Interviewer: The target is a bacterial FlgD/Vpr Ig-like domain-containing protein: MERTGEYAVRPARHRLYQNSPNPFNEKTTIRFEIPQTGLVSLCIYNVSGQLLRELMHGYRNAGCYRVTWDGRDSLGRSVASGVYFYSLKATGYRETRKMVLLR

The starting nanobody, numbered sequentially along its chain, is: QVQLQESGGGLVQAGGSLRLSCAASGGVSSIASMAWFRQAPGKAREFAAGIRVITERTDYEDSVKGRFTISRDNAKNTMYLQMNSLKPEDTAVYYCAASRGFGDRGLLKEENYDYWGKGTQVTVSS

Here is the predicted structure of the unmutated complex.
């Protein structure tokens, strides 16, 4: 994985990108930008709103991030093909986007 | 440096209730999660309950589900553990812990916690 943490460049604003590839069959990359240091959460949910995975949960420097999801829940089990959501929360910012897993 | 101070421990009869408090001070803006761990006599310290600051989601050890409730007052940077229907098996030193963050494996692992209180004794008599 080229980068799973912060970049040196400080972004001007929050941004959550569409995951790539999408649809995906094994893993996908989620990119986002945080303009200020603070608490950050990036979580995966199913269509019922159940939390499947916490990809990031903690105090993070301002920067640009890439995080990979391998289509597995917090217990390491593969999830079924379907629609999933990823949600970024940071200080004063919340955005959720949809992704599609096709096996 | 984050400092954690537990209070509210004591002696209580089986079936009774106690409320533990953990006040955080210092660099509290970096705390992503807080938890209660407990250590019974002669046993390893084990996760009891935890809460995520950002999402407010909680997790509980199976033996305390339905009896213990974790909560947090963001304005006071204080975490609480309401313990109801106490059993002699709940006798332990209860430790407050706080984490700057962790990966997928969540609240349960002791090694993910950066800051620890000194502990407060809870004794449940039969």
């Amino acid at each position: 994985m080229e980068r799973t943490g912060e970049y040196a460049v400080r972004p001007a604003r929050h941004r959550l990108y569409q995951n790539s590839p999408n649809p995906f069959n094994e893993k996908t990359t989620i990119r986002f930008e945080i303009p200020q240091t603070g608490l950050v959460s990036l979580c995966i949910y199913n269509v019922s709103g159940q939390l499947l995975r916490e990809l990031m949960h903690g105090y993070r420097n301002a920067g640009c991030y890439r995080v990979t999801w391998d289509g597995r829940d917090s217990l390491g089990r593969s999830v079924a093909s379907g629609v999933y959501f990823y949600s970024l929360k940071a200080t004063g910012y919340r955005e959720t986007r949809k992704m599609v897993l096709l096996r | 440096q984050v400092q954690l101070q537990e209070s509210g421990g004591g002696l209580v009869q089986a079936g009774g209730s106690l409320r533990l408090s953990c006040a955080a001070s210092g660099g509290v803006s970096s705390i992503a999660s807080m938890a209660w761990f407990r250590q019974a006599p002669g046993k390893a310290r084990e996760f009891a309950a935890g809460i995520r600051v950002i999402t407010e989601r909680t997790d509980y050890e199976d033996s305390v589900k339905g009896r213990f409730t974790i909560s947090r007052d963001n304005a006071k940077n204080t975490m609480y553990l309401q313990m109801n229907s106490l059993k002699p098996e709940d006798t332990a030193v209860y430790y407050c812990a706080a984490s700057r963050g962790f990966g997928d494996r969540g609240l349960l692992k002791e090694e993910n916690y950066d800051y620890w209180g000194k502990g407060t004794q809870v004794t449940v008599s039969s």

Designer: All structures and binding changes here come from a model's assessment of each variant's interface, so they are computed rather than measured.

Interviewer: What happens with serine in place of the binder's Leu108?

Designer: Computed binding is essentially unchanged, so the starting design remains our reference, the best so far. Neither residue at this position in the CDR3 loop keeps in contact with the target. Elsewhere, binder Arg57 gains a salt bridge to target Glu54, without evident benefit.

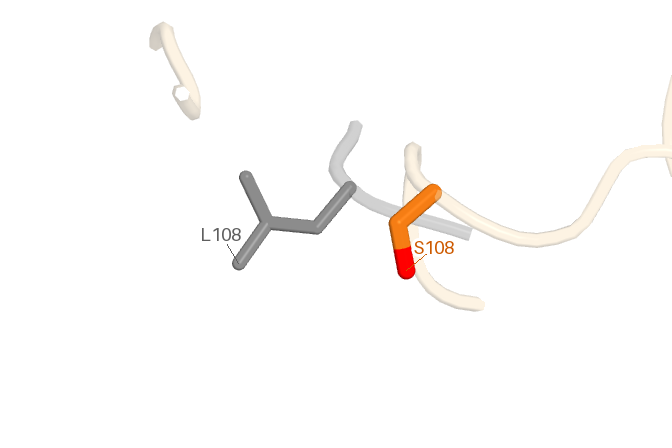
Serine in place of binder Leu108, with the old side chain gray and the new one orange; target residues, otherwise blue, are too distant to appear. Here and below, any dashes link polar atoms that lie close in one sampled model; the text goes by what most predictions agree on, which may be fewer bonds.

Interviewer: What about phenylalanine in place of binder Ser30, with histidine in place of Ile54?

Designer: This candidate is predicted to bind far more weakly. In the reference, Ser30 in CDR1 rests against target Tyr59, while Ile54 in CDR2 nestles among target Leu39, Val40, Ser41, His57 and Lys89. The edited binder cannot be placed reliably. Polar histidine may suit that partly hydrophobic patch poorly, but either edit could be responsible.

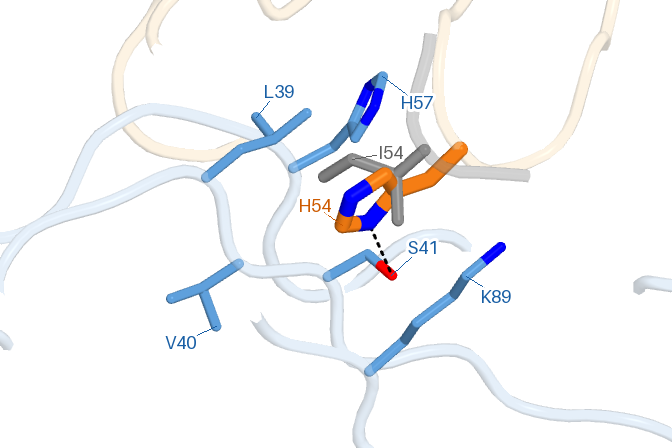
Histidine in place of binder Ile54, with target Leu39, Val40, Ser41, His57 and Lys89.

Interviewer: And histidine in place of binder Arg100, with tyrosine in place of Leu107?

Designer: The modelled interaction gets stronger, and both CDR3 edits enter the reference. Position 100 keeps its backbone hydrogen bond to target Tyr59, and neither residue at 107 has a lasting target contact. Binder Val53 now meets target Leu39, while binder Ile54 trades target Val40, Ser41 and His57 for Ala90. This comparison cannot separate the edits' contributions.

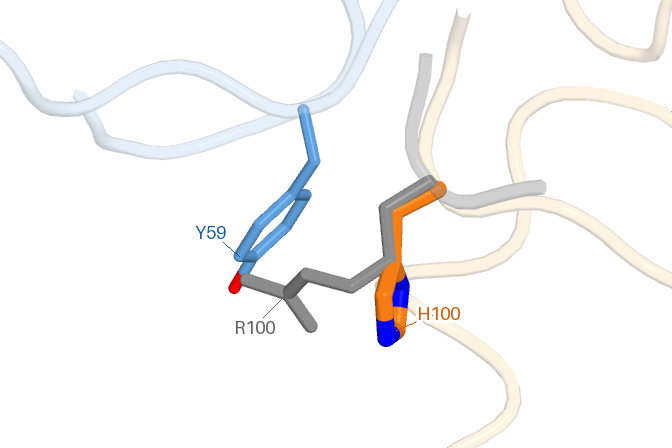
Histidine in place of binder Arg100, beside target Tyr59.

Interviewer: How does the binder fare with aspartate in place of Ser29 and tryptophan in place of Ala32?

Designer: Computed binding goes down sharply. In the reference's CDR1, Ser29 only grazes target Leu39 and Tyr59, and Ala32 lies against target His57 and Gly58. No dependable arrangement emerges for the candidate. Tryptophan may be too large for alanine's space, though the added charge could also matter.

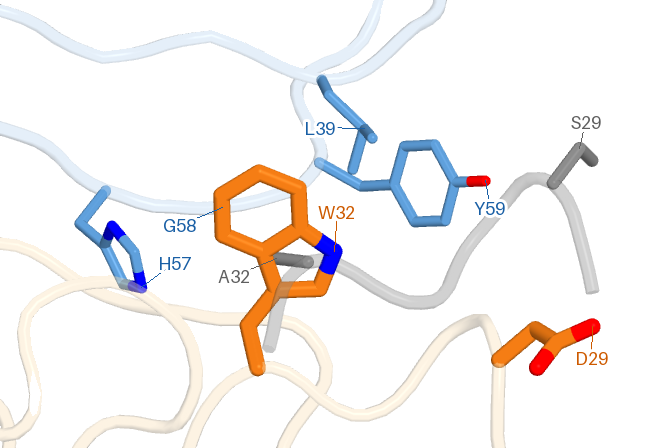
Tryptophan in place of binder Ala32 and aspartate in place of Ser29, with target Leu39, His57, Gly58 and Tyr59.

Interviewer: What does serine in place of Leu108 do in the current reference?

Designer: This time it is predicted to improve binding, and it is kept. The position still has no stable target contact. Binder Ile54 regains target Val40 and Ser41 and forms a backbone hydrogen bond to target His57. It leaves target Ala90, while binder Ser33 and Val53 lose contacts with target His57 and Leu39, respectively. The effect seems indirect, perhaps depending on the neighboring binder Tyr107.

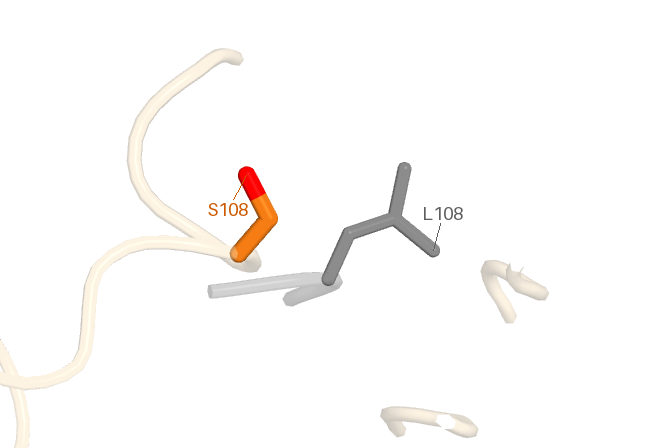
Serine in place of binder Leu108, with no target residue near enough to show.

Interviewer: What about histidine in place of the binder's Arg57?

Designer: The modelled interaction gets weaker. Both residues touch target Leu51 from CDR2, but only arginine forms a salt bridge with target Glu54. Histidine is shorter and mostly neutral, so losing that pairing is a plausible cause. Binder Thr55 also loses its backbone hydrogen bond to target His57.

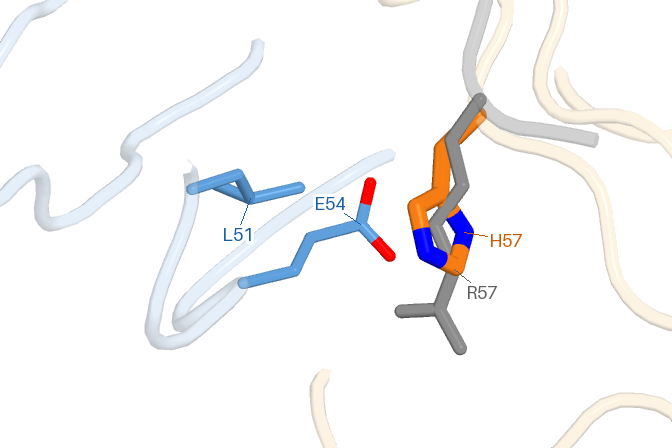
Histidine in place of binder Arg57, with target Leu51 and Glu54.

Interviewer: And threonine in place of binder Val28, with phenylalanine in place of Asp104?

Designer: Together they are predicted to impair binding. Position 28 has no persistent target contact either way. Asp104 in CDR3 makes a salt bridge with target Arg53 and a hydrogen bond to the backbone of target Glu54. Phenylalanine's side chain can do neither and simply leans on target Ser74. That probably explains the loss, although the edit is not isolated.

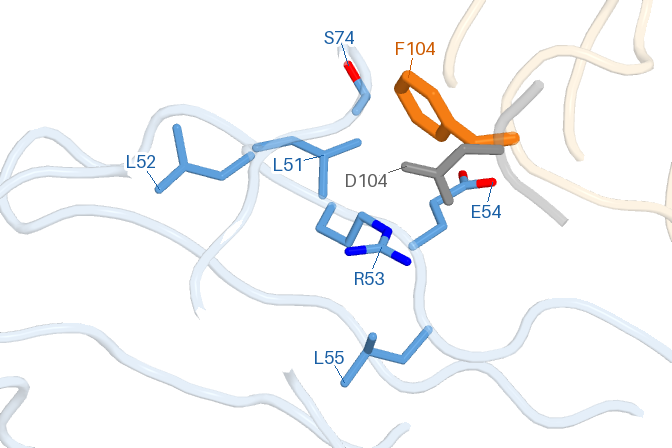
Phenylalanine in place of binder Asp104, with target residues including Arg53, Glu54 and Ser74.

Interviewer: What comes of asparagine in place of binder Ser99?

Designer: Predicted binding stays about level, and the reference stands. Neither of these polar residues engages the target consistently. Binder Asp104 adds a hydrogen bond between its backbone and that of target Glu54, apparently to little effect.

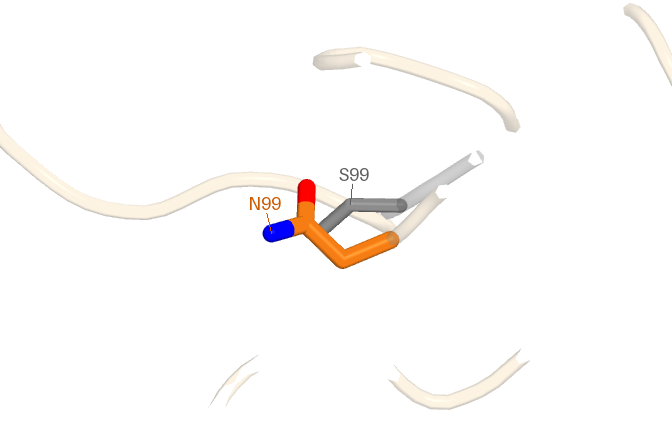
Asparagine in place of binder Ser99, with no target residue within drawing range.

Interviewer: How about threonine in place of binder Phe102?

Designer: The candidate is predicted to bind more tightly and becomes the reference. Phe102 shares a backbone hydrogen bond with target His57, whereas threonine only brushes that residue, so the contacts do not explain the gain. A smaller, more polar side chain might suit the CDR3 loop itself.

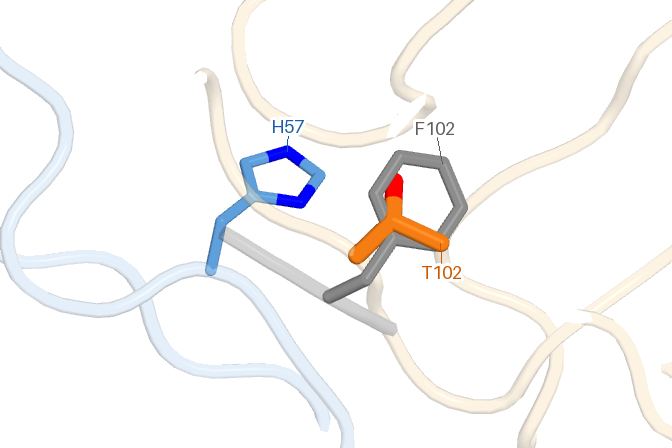
Threonine in place of binder Phe102, near target His57.

Interviewer: What does aspartate in place of binder Ser30 do?

Designer: Computed binding goes down. Aspartate sits against target Tyr59 just as serine does, leaving no obvious cause among the contacts. Holding a charge against an aromatic ring without a compensating partner may be costly.

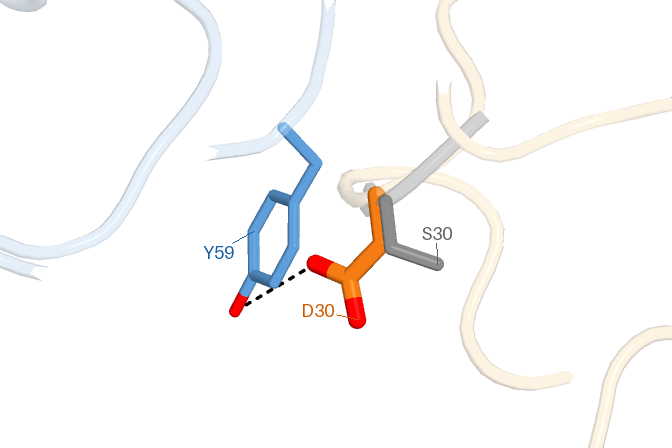
Aspartate in place of binder Ser30, beside target Tyr59.

Interviewer: And phenylalanine in place of Ser30, on its own?

Designer: That is also predicted to impair binding. The contact with target Tyr59 persists, binder Arg57 gains a salt bridge to target Glu54, and binder Arg105 reaches target Ser74, none of which accounts for a loss. Since charged and aromatic replacements both fare worse, I infer that this position prefers something small and neutral.

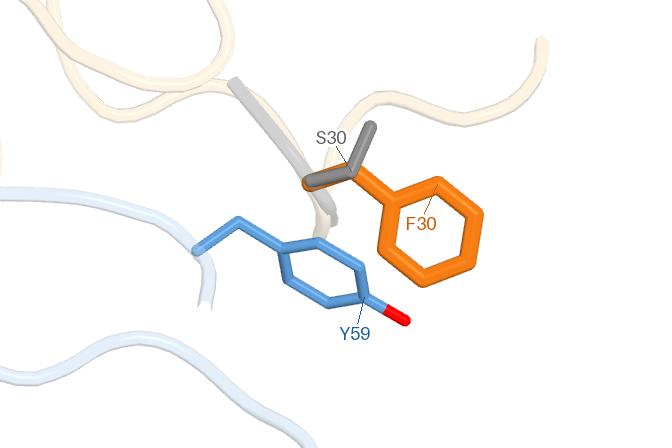
Phenylalanine in place of binder Ser30, beside target Tyr59.

Interviewer: What about valine in place of binder Ile54?

Designer: This candidate is predicted to bind more weakly. Valine retains target Leu39, Ser41, His57 and Lys89, even adding a backbone hydrogen bond to that lysine, but it no longer reaches target Val40. Being a carbon smaller, it probably fills the patch less completely.

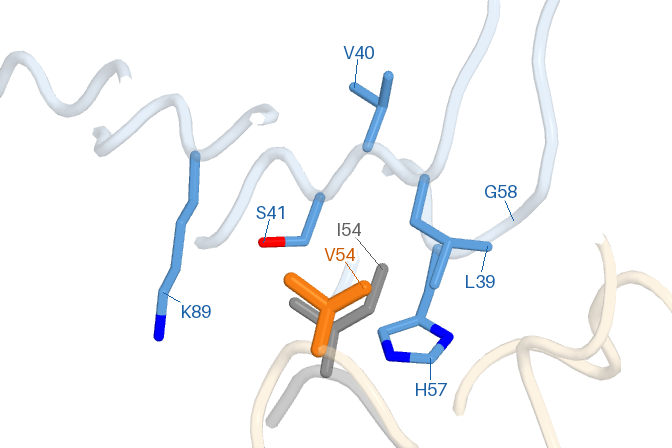
Valine in place of binder Ile54, with target Leu39, Val40, Ser41, His57, Gly58 and Lys89.

Interviewer: What happens with tyrosine in place of binder Thr55?

Designer: The modelled interaction gets much weaker. Thr55 in CDR2 fits against target Glu54 and His57 and hydrogen bonds to both. Tyrosine keeps a bond to Glu54 and extends to target Ser41 and Cys43, but the backbone bonds from binder positions 54 and 55 to target His57 disappear. So does binder Arg105's bond to target Asp73. The bulky ring may push the loops out of position.

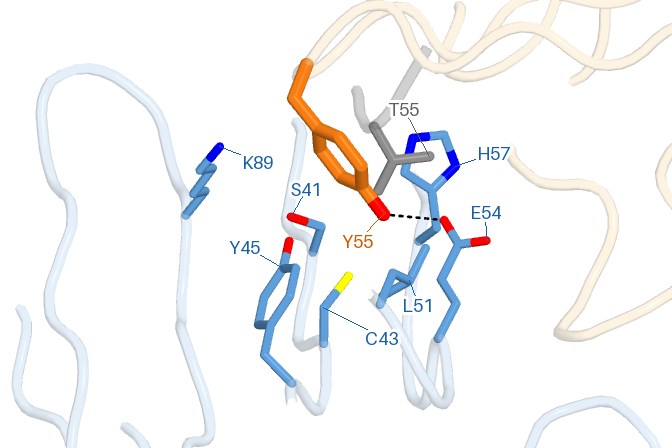
Tyrosine in place of binder Thr55, with target residues including Ser41, Cys43, Glu54 and His57.

Interviewer: And glutamine in place of binder Arg52?

Designer: Computed binding goes down steeply. Arg52 in CDR2 lies along target Glu54 and His57, forming a salt bridge with the glutamate. Glutamine hydrogen bonds to both but carries no charge, suggesting that neutral bonds cannot replace arginine's charge and reach here.

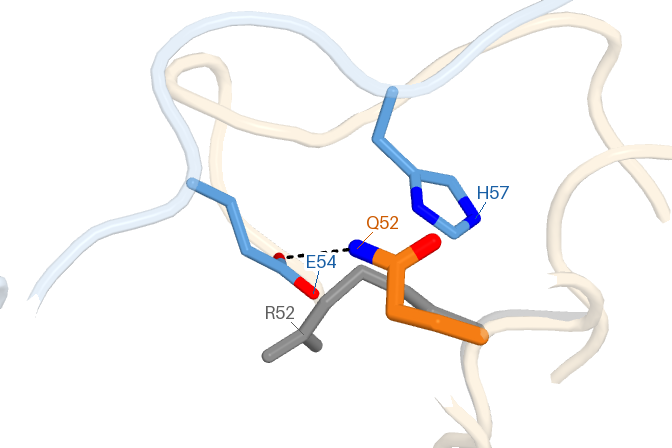
Glutamine in place of binder Arg52, with target Glu54 and His57.

Interviewer: What about arginine in place of binder His100, restoring the starting residue?

Designer: The modelled interaction is about as strong as before, so histidine stays. Both residues bond to target Tyr59 backbone to backbone, which may explain the tolerance, and arginine's extra contact with that tyrosine brings no clear benefit. This hints that Tyr107 drove the earlier paired gain, though the surrounding sequence has since changed.

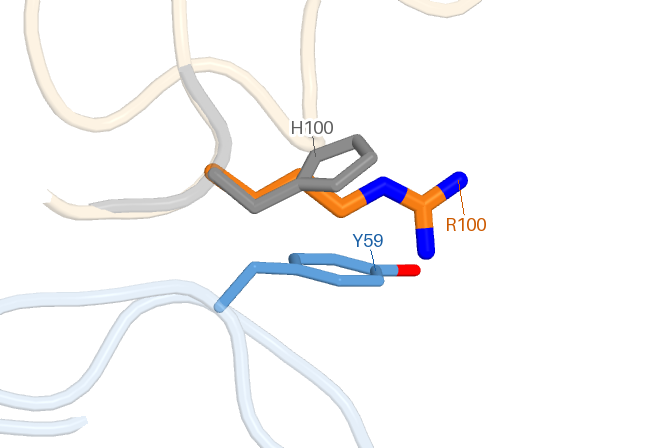
Arginine in place of binder His100, beside target Tyr59.

Interviewer: How does arginine in place of binder Thr55 fare?

Designer: It is predicted to impair binding severely. The binder's placement is too uncertain to say what replaces threonine's bonds to target Glu54 and His57. Taken with the tyrosine result, this suggests there is little room for a large side chain, even one whose charge complements the glutamate.

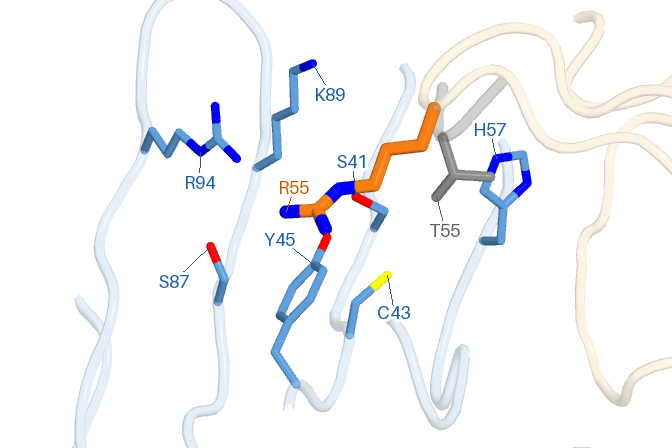
Arginine in place of binder Thr55, overlaid on the reference's pose, with target residues including Ser41, Cys43, Tyr45, His57 and Lys89.

Interviewer: And tyrosine in place of binder Ile54, with alanine in place of Gly103?

Designer: The candidate is predicted to bind much more weakly. Tyrosine gains a hydrogen bond to the backbone of target Ala90, but gives up the contact with target Ser41 and the backbone bond to target His57. In CDR3, Gly103 skims target Glu54 and His57, alanine skims only Glu54, and binder Thr102 gains a backbone bond with target His57. The ring may fit poorly, or the loop may need glycine's flexibility.

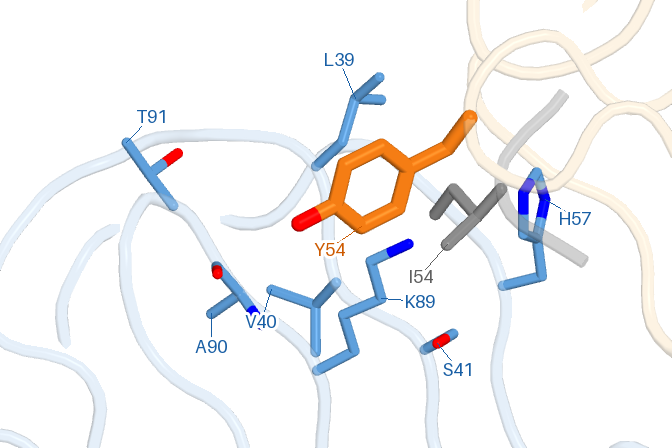
Tyrosine in place of binder Ile54, with target residues including Leu39, Val40, Ser41, His57, Lys89 and Ala90.

Interviewer: Which design is best overall?

Designer: It carries histidine in place of Arg100, threonine in place of Phe102, tyrosine in place of Leu107 and serine in place of Leu108. It is predicted to bind far more tightly than the starting nanobody, with a confidently modelled interface.

Its sequence is: QVQLQESGGGLVQAGGSLRLSCAASGGVSSIASMAWFRQAPGKAREFAAGIRVITERTDYEDSVKGRFTISRDNAKNTMYLQMNSLKPEDTAVYYCAASHGTGDRGYSKEENYDYWGKGTQVTVSS

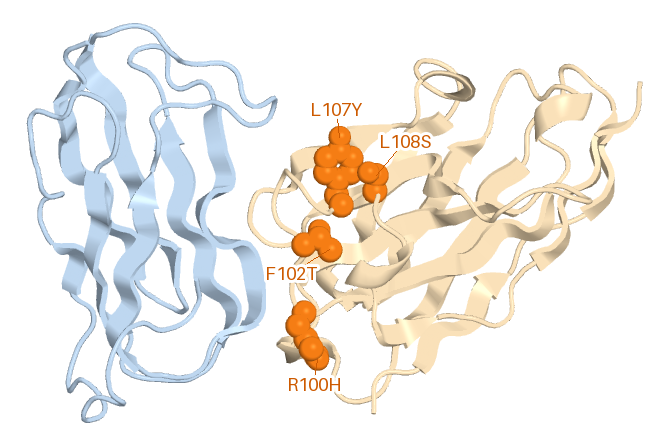
The final complex, with the target pale blue, the binder pale orange and side chains that differ from the start as orange spheres.

Interviewer: What does this target want from a binder?

Designer: The predictions favor a CDR2 closely fitted around target Glu54 and His57. On the binder, that means arginine at 52 to pair with the glutamate, arginine over histidine at 57, and compact, hydrogen-bonding threonine at 55. Isoleucine at binder position 54 covers the patch around target Leu39 and Val40.

In CDR1, they favor small residues: serine at 30 against target Tyr59, and probably alanine at 32 against target Gly58. In CDR3, either histidine or arginine at 100 supplies the backbone bond to target Tyr59. Binder Asp104 appears worth keeping opposite target Arg53, while binder Arg105 bonds to the backbone of target Asp73.

The predictions argue against bulk at binder positions 30 and 55, an acid at 30, trimming Ile54, or removing the charges that face target Glu54. The computed gains come instead from CDR3 side chains with little direct target contact: threonine at 102, probably tyrosine at 107, and serine at 108 once the edits at 100 and 107 are present.